# Minibinder substitutions against a PIN domain-containing protein

A glutamate stands out among the largely nonpolar side chains on the last helix of the target, a PIN domain-containing protein from unclassified Candidatus Omnitrophota. An 81-residue minibinder, the initial working design, lays its strands across this helix. All structures and binding outcomes here come from computation, not experiment.

Target sequence: MRKLFIDINMILDVALARESHLKSSQKILSHIETKKAVGYISAISCATIYYFIQKEGSHRKALSYIRDLLELLSVVEVNKKTFERAFELEAKDFEDNIQMACAEVCQADYIITRDPVDYKNSPIPAMSPAEYLATLIV

Starting binder: MLVLEARMLSRDEDERERLARLLRGVRPDEDFIERLRRLFEPRGYEVSAFYDPDTRTQYAAISRRDDGEVVMVVRKSARRR

Predicted complex (target, then binder):
């Protein structure tokens, strides 16, 4: 069973109904829900997801979504060691380095992100939601 | 002008180089899936087509015949200028 590290932006696309990757991202979350894959997010992503949902909606809506998300996905712990690893990684955005470090910690097979170019130097391969779905048709 | 773009998934450096070389010989026209099959299938791969309606994009997944592992995903895209 594949282990998928889910980039925060894929979750936000679903949570905020952002059009460009919505159906592909929803299908991946359905695969995780039906146990066809195991999904992971970083602990830092949870806090950021709360912020964006609360900003667009409400505190209550944000808490409800986070609870549902935690039942669906496993949370990768973020600690000093995670940051030390992130300093060694060479993405332009330090937040992406943290995502990469978390993907390593959970031994993910793939990072799922709407912007795989941002992860081109990642030790864990990154794919868009549509690219991941393409690998399932084999 | 269209080009073929690839998401390389193989963890084997020699395989990645071979896949990249083979891909350069494939025209990004309406027959690109069949061209991929003709090129990759004799070399021990399988080519599976996937159309994504969200992005309106035709993908091809290339997998090893012997273990079924997907080693590359290919699509047509507009050339950057």

Mutant 1 combines E46L and F50Y in binder strand 2. Glu46 has no stable contact, while Phe50 rests against target Leu133, Ala134 and Ile137. Given both substitutions, the binder is predicted to bind better, and both are kept. Tyr50 touches the same residues and Leu46 finds no lasting partner, so the contacts leave the gain unexplained.

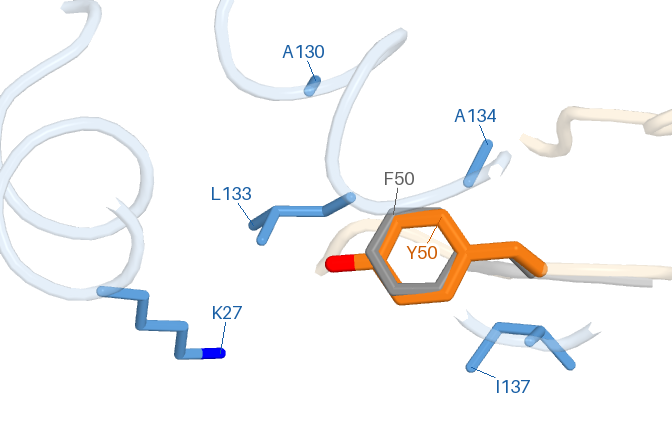
F50Y near target Leu133, Ala134 and Ile137, with the old side chain gray, the new one orange and target residues blue. These views use one predicted model apiece and draw its polar contacts as dashes; the description keeps to bonds found in a majority of the models.

Mutant 2 carries the loop substitutions L9H and D54S. Leu9 lies against target Tyr110 and Met127; Asp54 touches target Lys23 and hydrogen-bonds to the Ser24 backbone. When the pair is modeled, the complex is strongly destabilized, and both are dropped. No reliable pose emerges, and either substitution could be responsible.

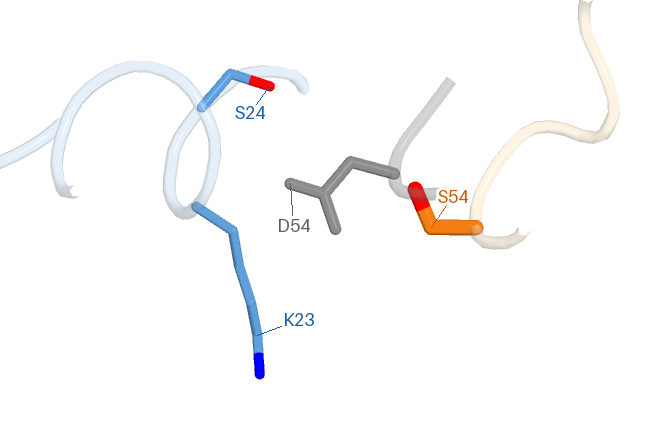
D54S overlaid on the earlier pose, beside target Lys23 and Ser24.

Mutant 3 has S48G in strand 2 and S63M in strand 3, where both serines touch target Val138. It is predicted to bind far more tightly and becomes the working design. Met63 meets target Thr135, and binder Ala49 gains a backbone hydrogen bond with target Ala134. Gly48 makes little contact and may let the strand approach closely, though neither substitution is isolated.

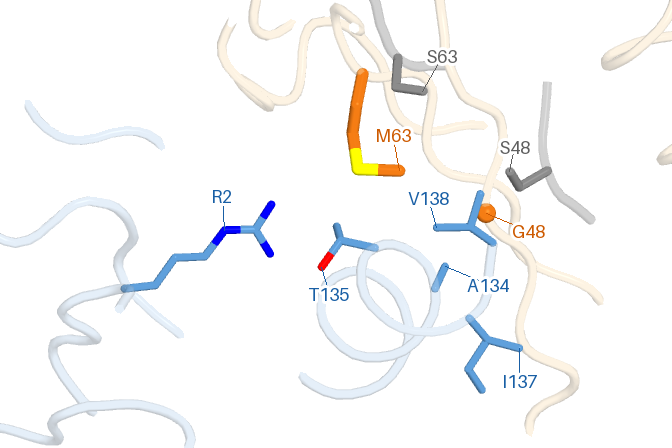
S48G and S63M near target Ala134, Thr135, Ile137 and Val138.

Mutant 4 pairs G48S with the loop substitution T55E. Gly48 grazes target Ala134, Ile137 and Val138, and Thr55 brushes target Ser20. The pair appears detrimental to predicted binding and is discarded. Ser48 hydrogen-bonds to the target backbone at Ala134 and Leu136, but binder Ala49 loses its backbone bonds to target Ala134 and Ile137, probably a poor trade.

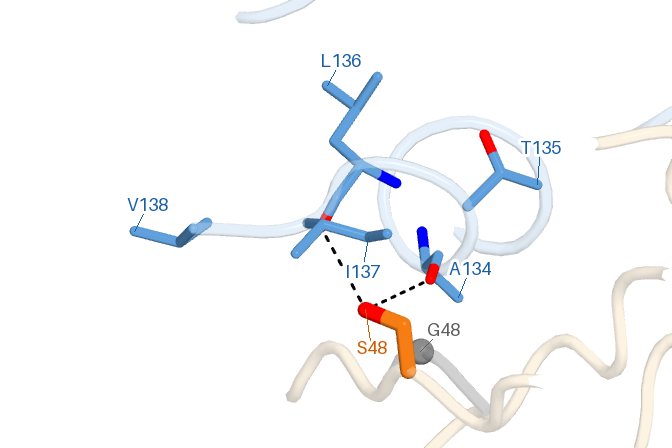
G48S beside target Ala134 through Val138.

Mutant 5 introduces R11L in a loop and A49L in strand 2. Arg11 hydrogen-bonds to the backbone of target Pro123, and Ala49 pairs with the target backbone at Ala134 and Ile137. With these leucines, the binder is expected to bind much worse, so neither stays. Its placement is uncertain; losing arginine's bond or crowding the strand could be the cause.

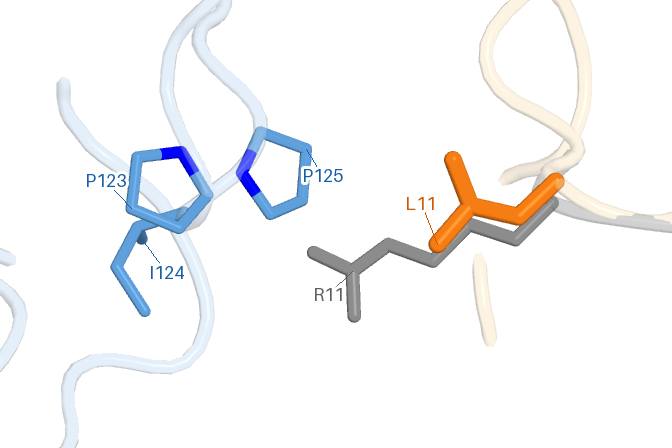
R11L overlaid on the earlier pose, near target Pro123, Ile124 and Pro125.

Mutant 6 combines R7E in strand 1 with A49S. Arg7 touches target Pro116, bonds to the Ala126 backbone and forms a salt bridge with Glu131; binder Ala49 supplies backbone pairing. The modeled complex is greatly destabilized, and the mutant is set aside. There is no dependable pose, but repulsion between binder Glu7 and target Glu131 is plausible.

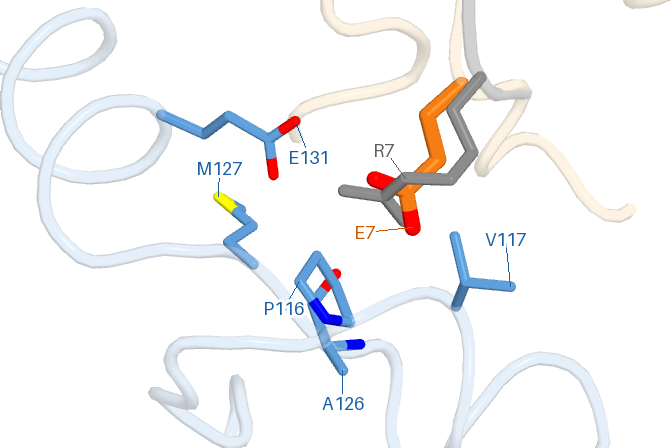
R7E overlaid on the earlier pose, near target Pro116, Ala126 and Glu131.

Mutant 7, Y50V, replaces a ring lying across target Ala130, Leu133, Ala134 and Ile137. This variant is predicted to bind far less tightly than the working design and is dropped. It cannot be placed confidently. Valine is probably too short to cover this face of the helix.

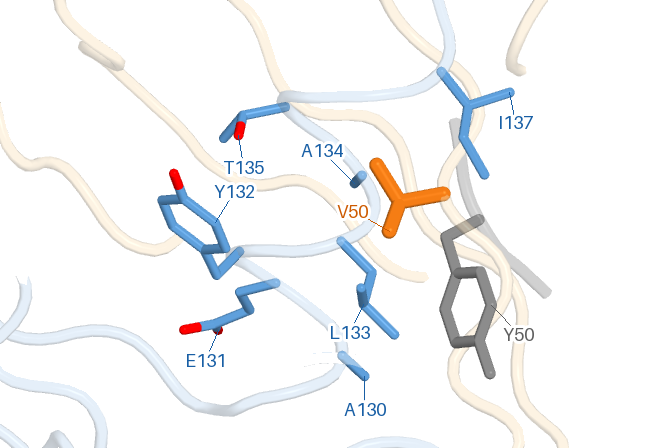
Y50V overlaid on the earlier pose, near target Ala130, Leu133, Ala134 and Ile137.

Mutant 8 joins R37F in helix 2 with G48E. Both original residues only skim the target's end, around Ile137 and Val138. The pair appears highly detrimental to computed binding and is not kept. Phe37 makes no lasting contact, Glu48 grazes target Ile137, and binder Ala49 loses its backbone pairing. As with serine, a side chain at 48 may hold the strand away.

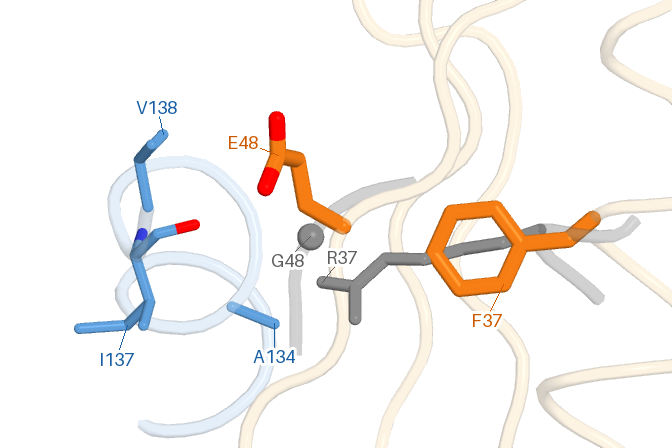
G48E and R37F with target Ala134, Ile137 and Val138.

Mutant 9, Y59F, removes the hydroxyl from a strand 3 tyrosine that sits against target Ala130 and Glu131. Given phenylalanine, the binder is expected to bind much worse, so Tyr59 stays. No trustworthy pose results. The hydroxyl may suit the polar surroundings of target Glu131, although Tyr59 shows no hydrogen bond to the target.

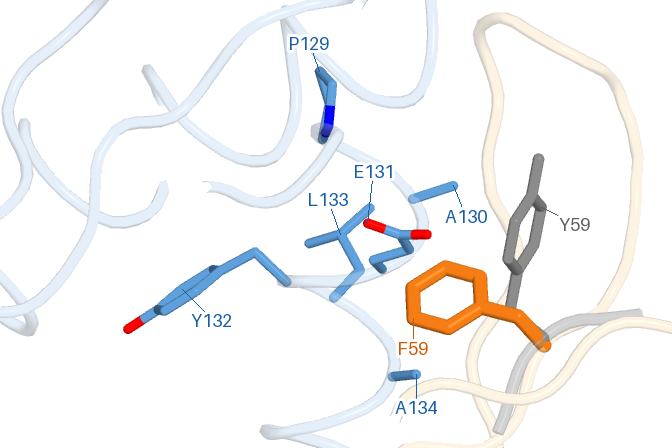
Y59F overlaid on the earlier pose, near target Ala130 and Glu131.

Mutant 10, Y50F, restores the starting residue where Tyr50 covers target Ala130, Leu133, Ala134 and Ile137. When this is modeled, the complex is sharply destabilized, and tyrosine is retained. The pose is unresolved. The hydroxyl seems to matter in this background, for reasons the contacts do not reveal.

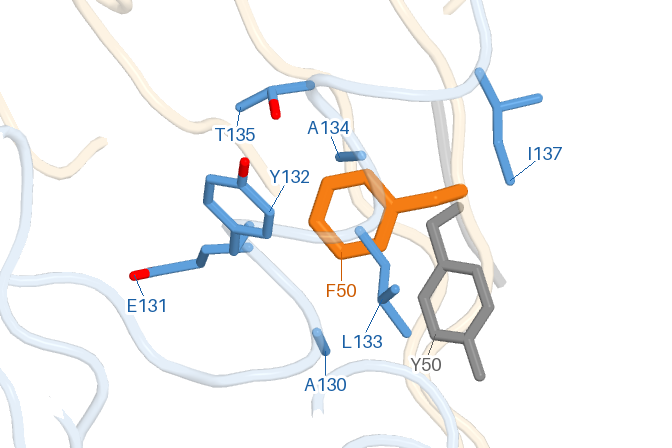
Y50F overlaid on the earlier pose, near target Ala130, Leu133, Ala134 and Ile137.

Mutant 11, A61H, alters a strand 3 alanine that meets target Ala134 and Thr135. The variant is predicted to bind much less tightly and is discarded. No convincing pose is found; histidine probably cannot fit where a methyl group meets the helix.

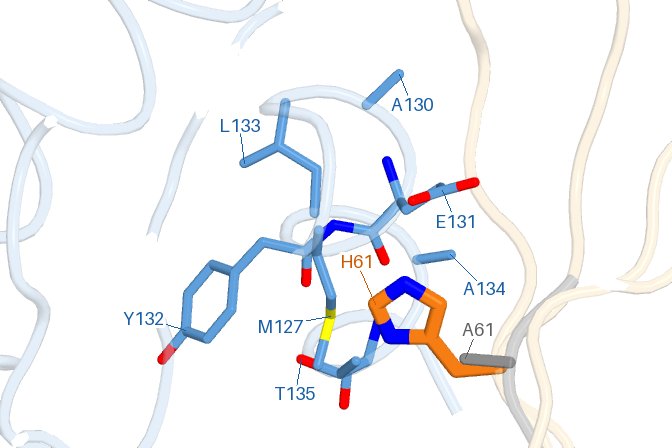
A61H overlaid on the earlier pose, near target Ala134 and Thr135.

Mutant 12 carries R11M and A49V. Arg11 bonds to the target backbone at Pro123, and Ala49 does so at Ala134 and Ile137. The pair appears very harmful to predicted binding and is dropped. Placement is again unreliable. Methionine cannot replace arginine's hydrogen bond and valine adds bulk, but their effects cannot be separated.

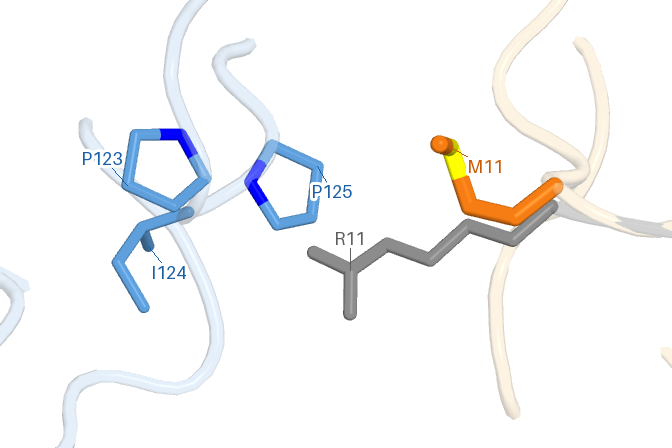
R11M overlaid on the earlier pose, near target Pro123, Ile124 and Pro125.

Mutant 13, E69R, reverses the charge of a strand 4 residue that lightly touches target Tyr110. Given arginine, the binder is predicted to bind better, and this becomes the working design. Arg69 forms a salt bridge with target Asp109 and leans on Tyr110. The charge match likely outweighs the loss of binder Ala49's bond to target Ile137.

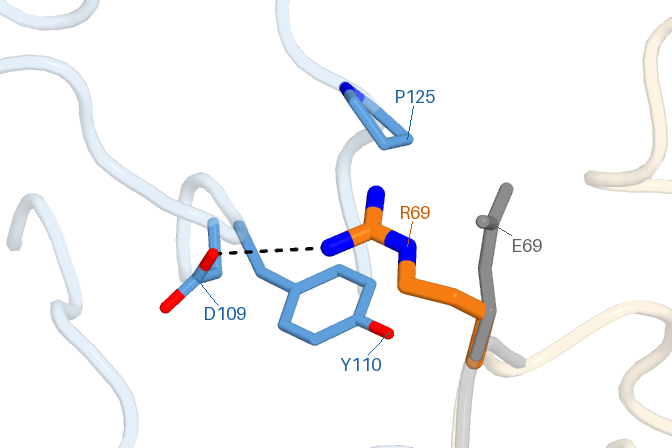
E69R near target Asp109, Tyr110 and Pro125.

Mutant 14, G48F, puts a ring where glycine skims target Ala134, Ile137 and Val138. The modeled complex is severely destabilized, so Gly48 stays. Although no clear pose emerges, this single substitution supports the inference that the position has little room.

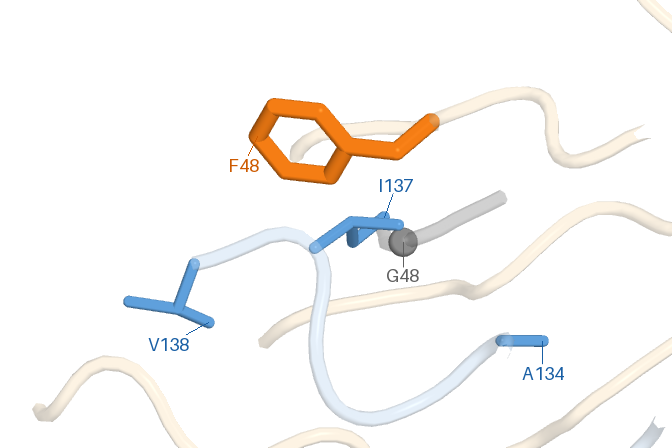
G48F near target Ala134, Ile137 and Val138.

Mutant 15 combines R7M and L9F. Arg7 engages target Pro116, Ala126 and Glu131, while Leu9 contacts target Pro125 and Met127. The variant is predicted to bind less tightly and is not kept. Phe9 retains leucine's partners, but Met7 has no stable contact, and binder Arg69 loses target Asp109 and Tyr110. The missing salt bridges are the likely cost.

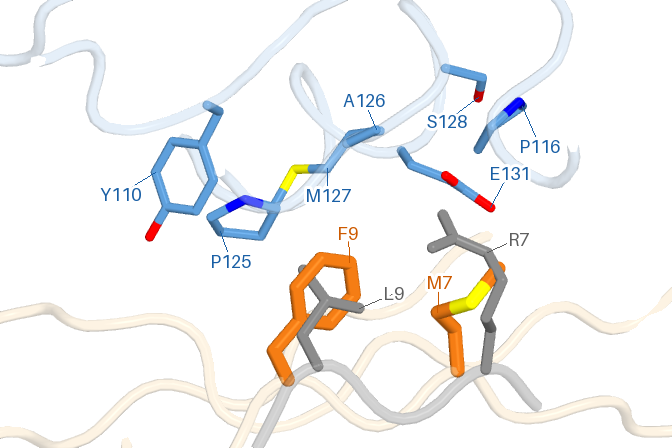
R7M and L9F near target Pro116, Pro125, Met127 and Glu131.

Mutant 16, D54Y, changes a loop residue that touches target Ser20 and Lys23 and bonds to the backbone of Leu22 and Lys23. It appears inconsequential for predicted binding, and Asp54 stays. Tyr54 hydrogen-bonds to target Glu19 and rests against Glu19 and Ser20, apparently an even exchange of contacts.

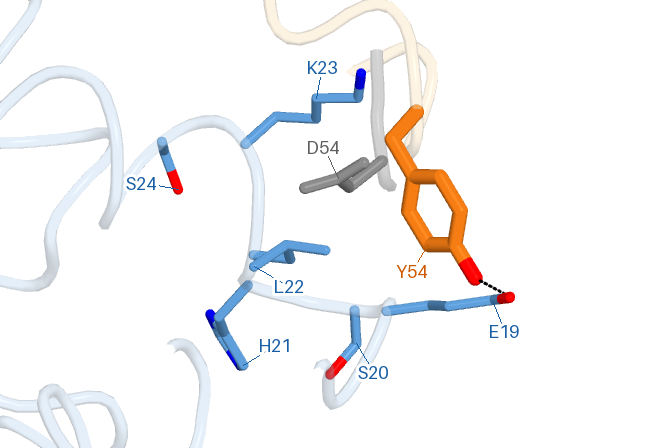
D54Y beside target Glu19 through Ser24.

The best design overall is mutant 13, which carries E46L, S48G, F50Y, S63M and E69R and is predicted to bind far better than the starting binder.

Final binder: MLVLEARMLSRDEDERERLARLLRGVRPDEDFIERLRRLFEPRGYLVGAYYDPDTRTQYAAIMRRDDGRVVMVVRKSARRR

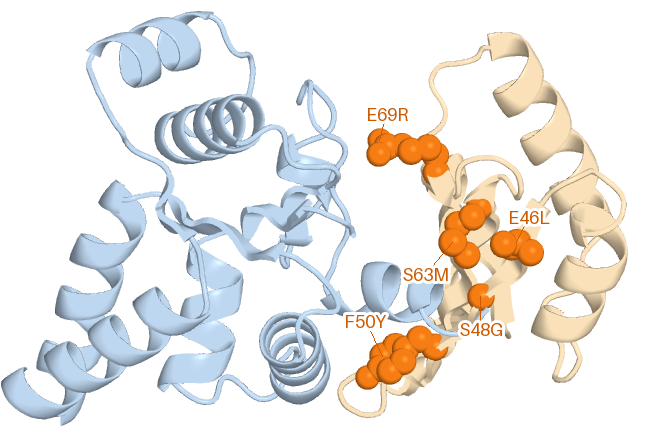
The final complex, with the target pale blue, the binder pale orange and side chains that differ from the start as orange spheres.

Against the target's last helix, the predictions favor a close-fitting sheet with tyrosines at binder positions 50 and 59; even phenylalanine is a poor replacement at either. They favor glycine at 48 and alanine at 61, and preserve the backbone bond from binder Ala49 to target Ala134. Binder Leu46 and Met63 add nonpolar contact with target Val138 and Thr135, respectively, though neither is tested alone.

Around this center, the predictions favor arginines facing the target's acids: binder Arg69 at Asp109 and, on evidence from paired substitutions, Arg7 at Glu131. Paired substitutions also suggest keeping binder Ala49, a nonpolar residue at 9, and Arg11 for bonding to the target backbone. Binder position 54 accepts aspartate or tyrosine. The changes to avoid are added bulk where the sheet meets the helix, removal of either tyrosine hydroxyl, and acidic side chains opposite target Asp109 or Glu131.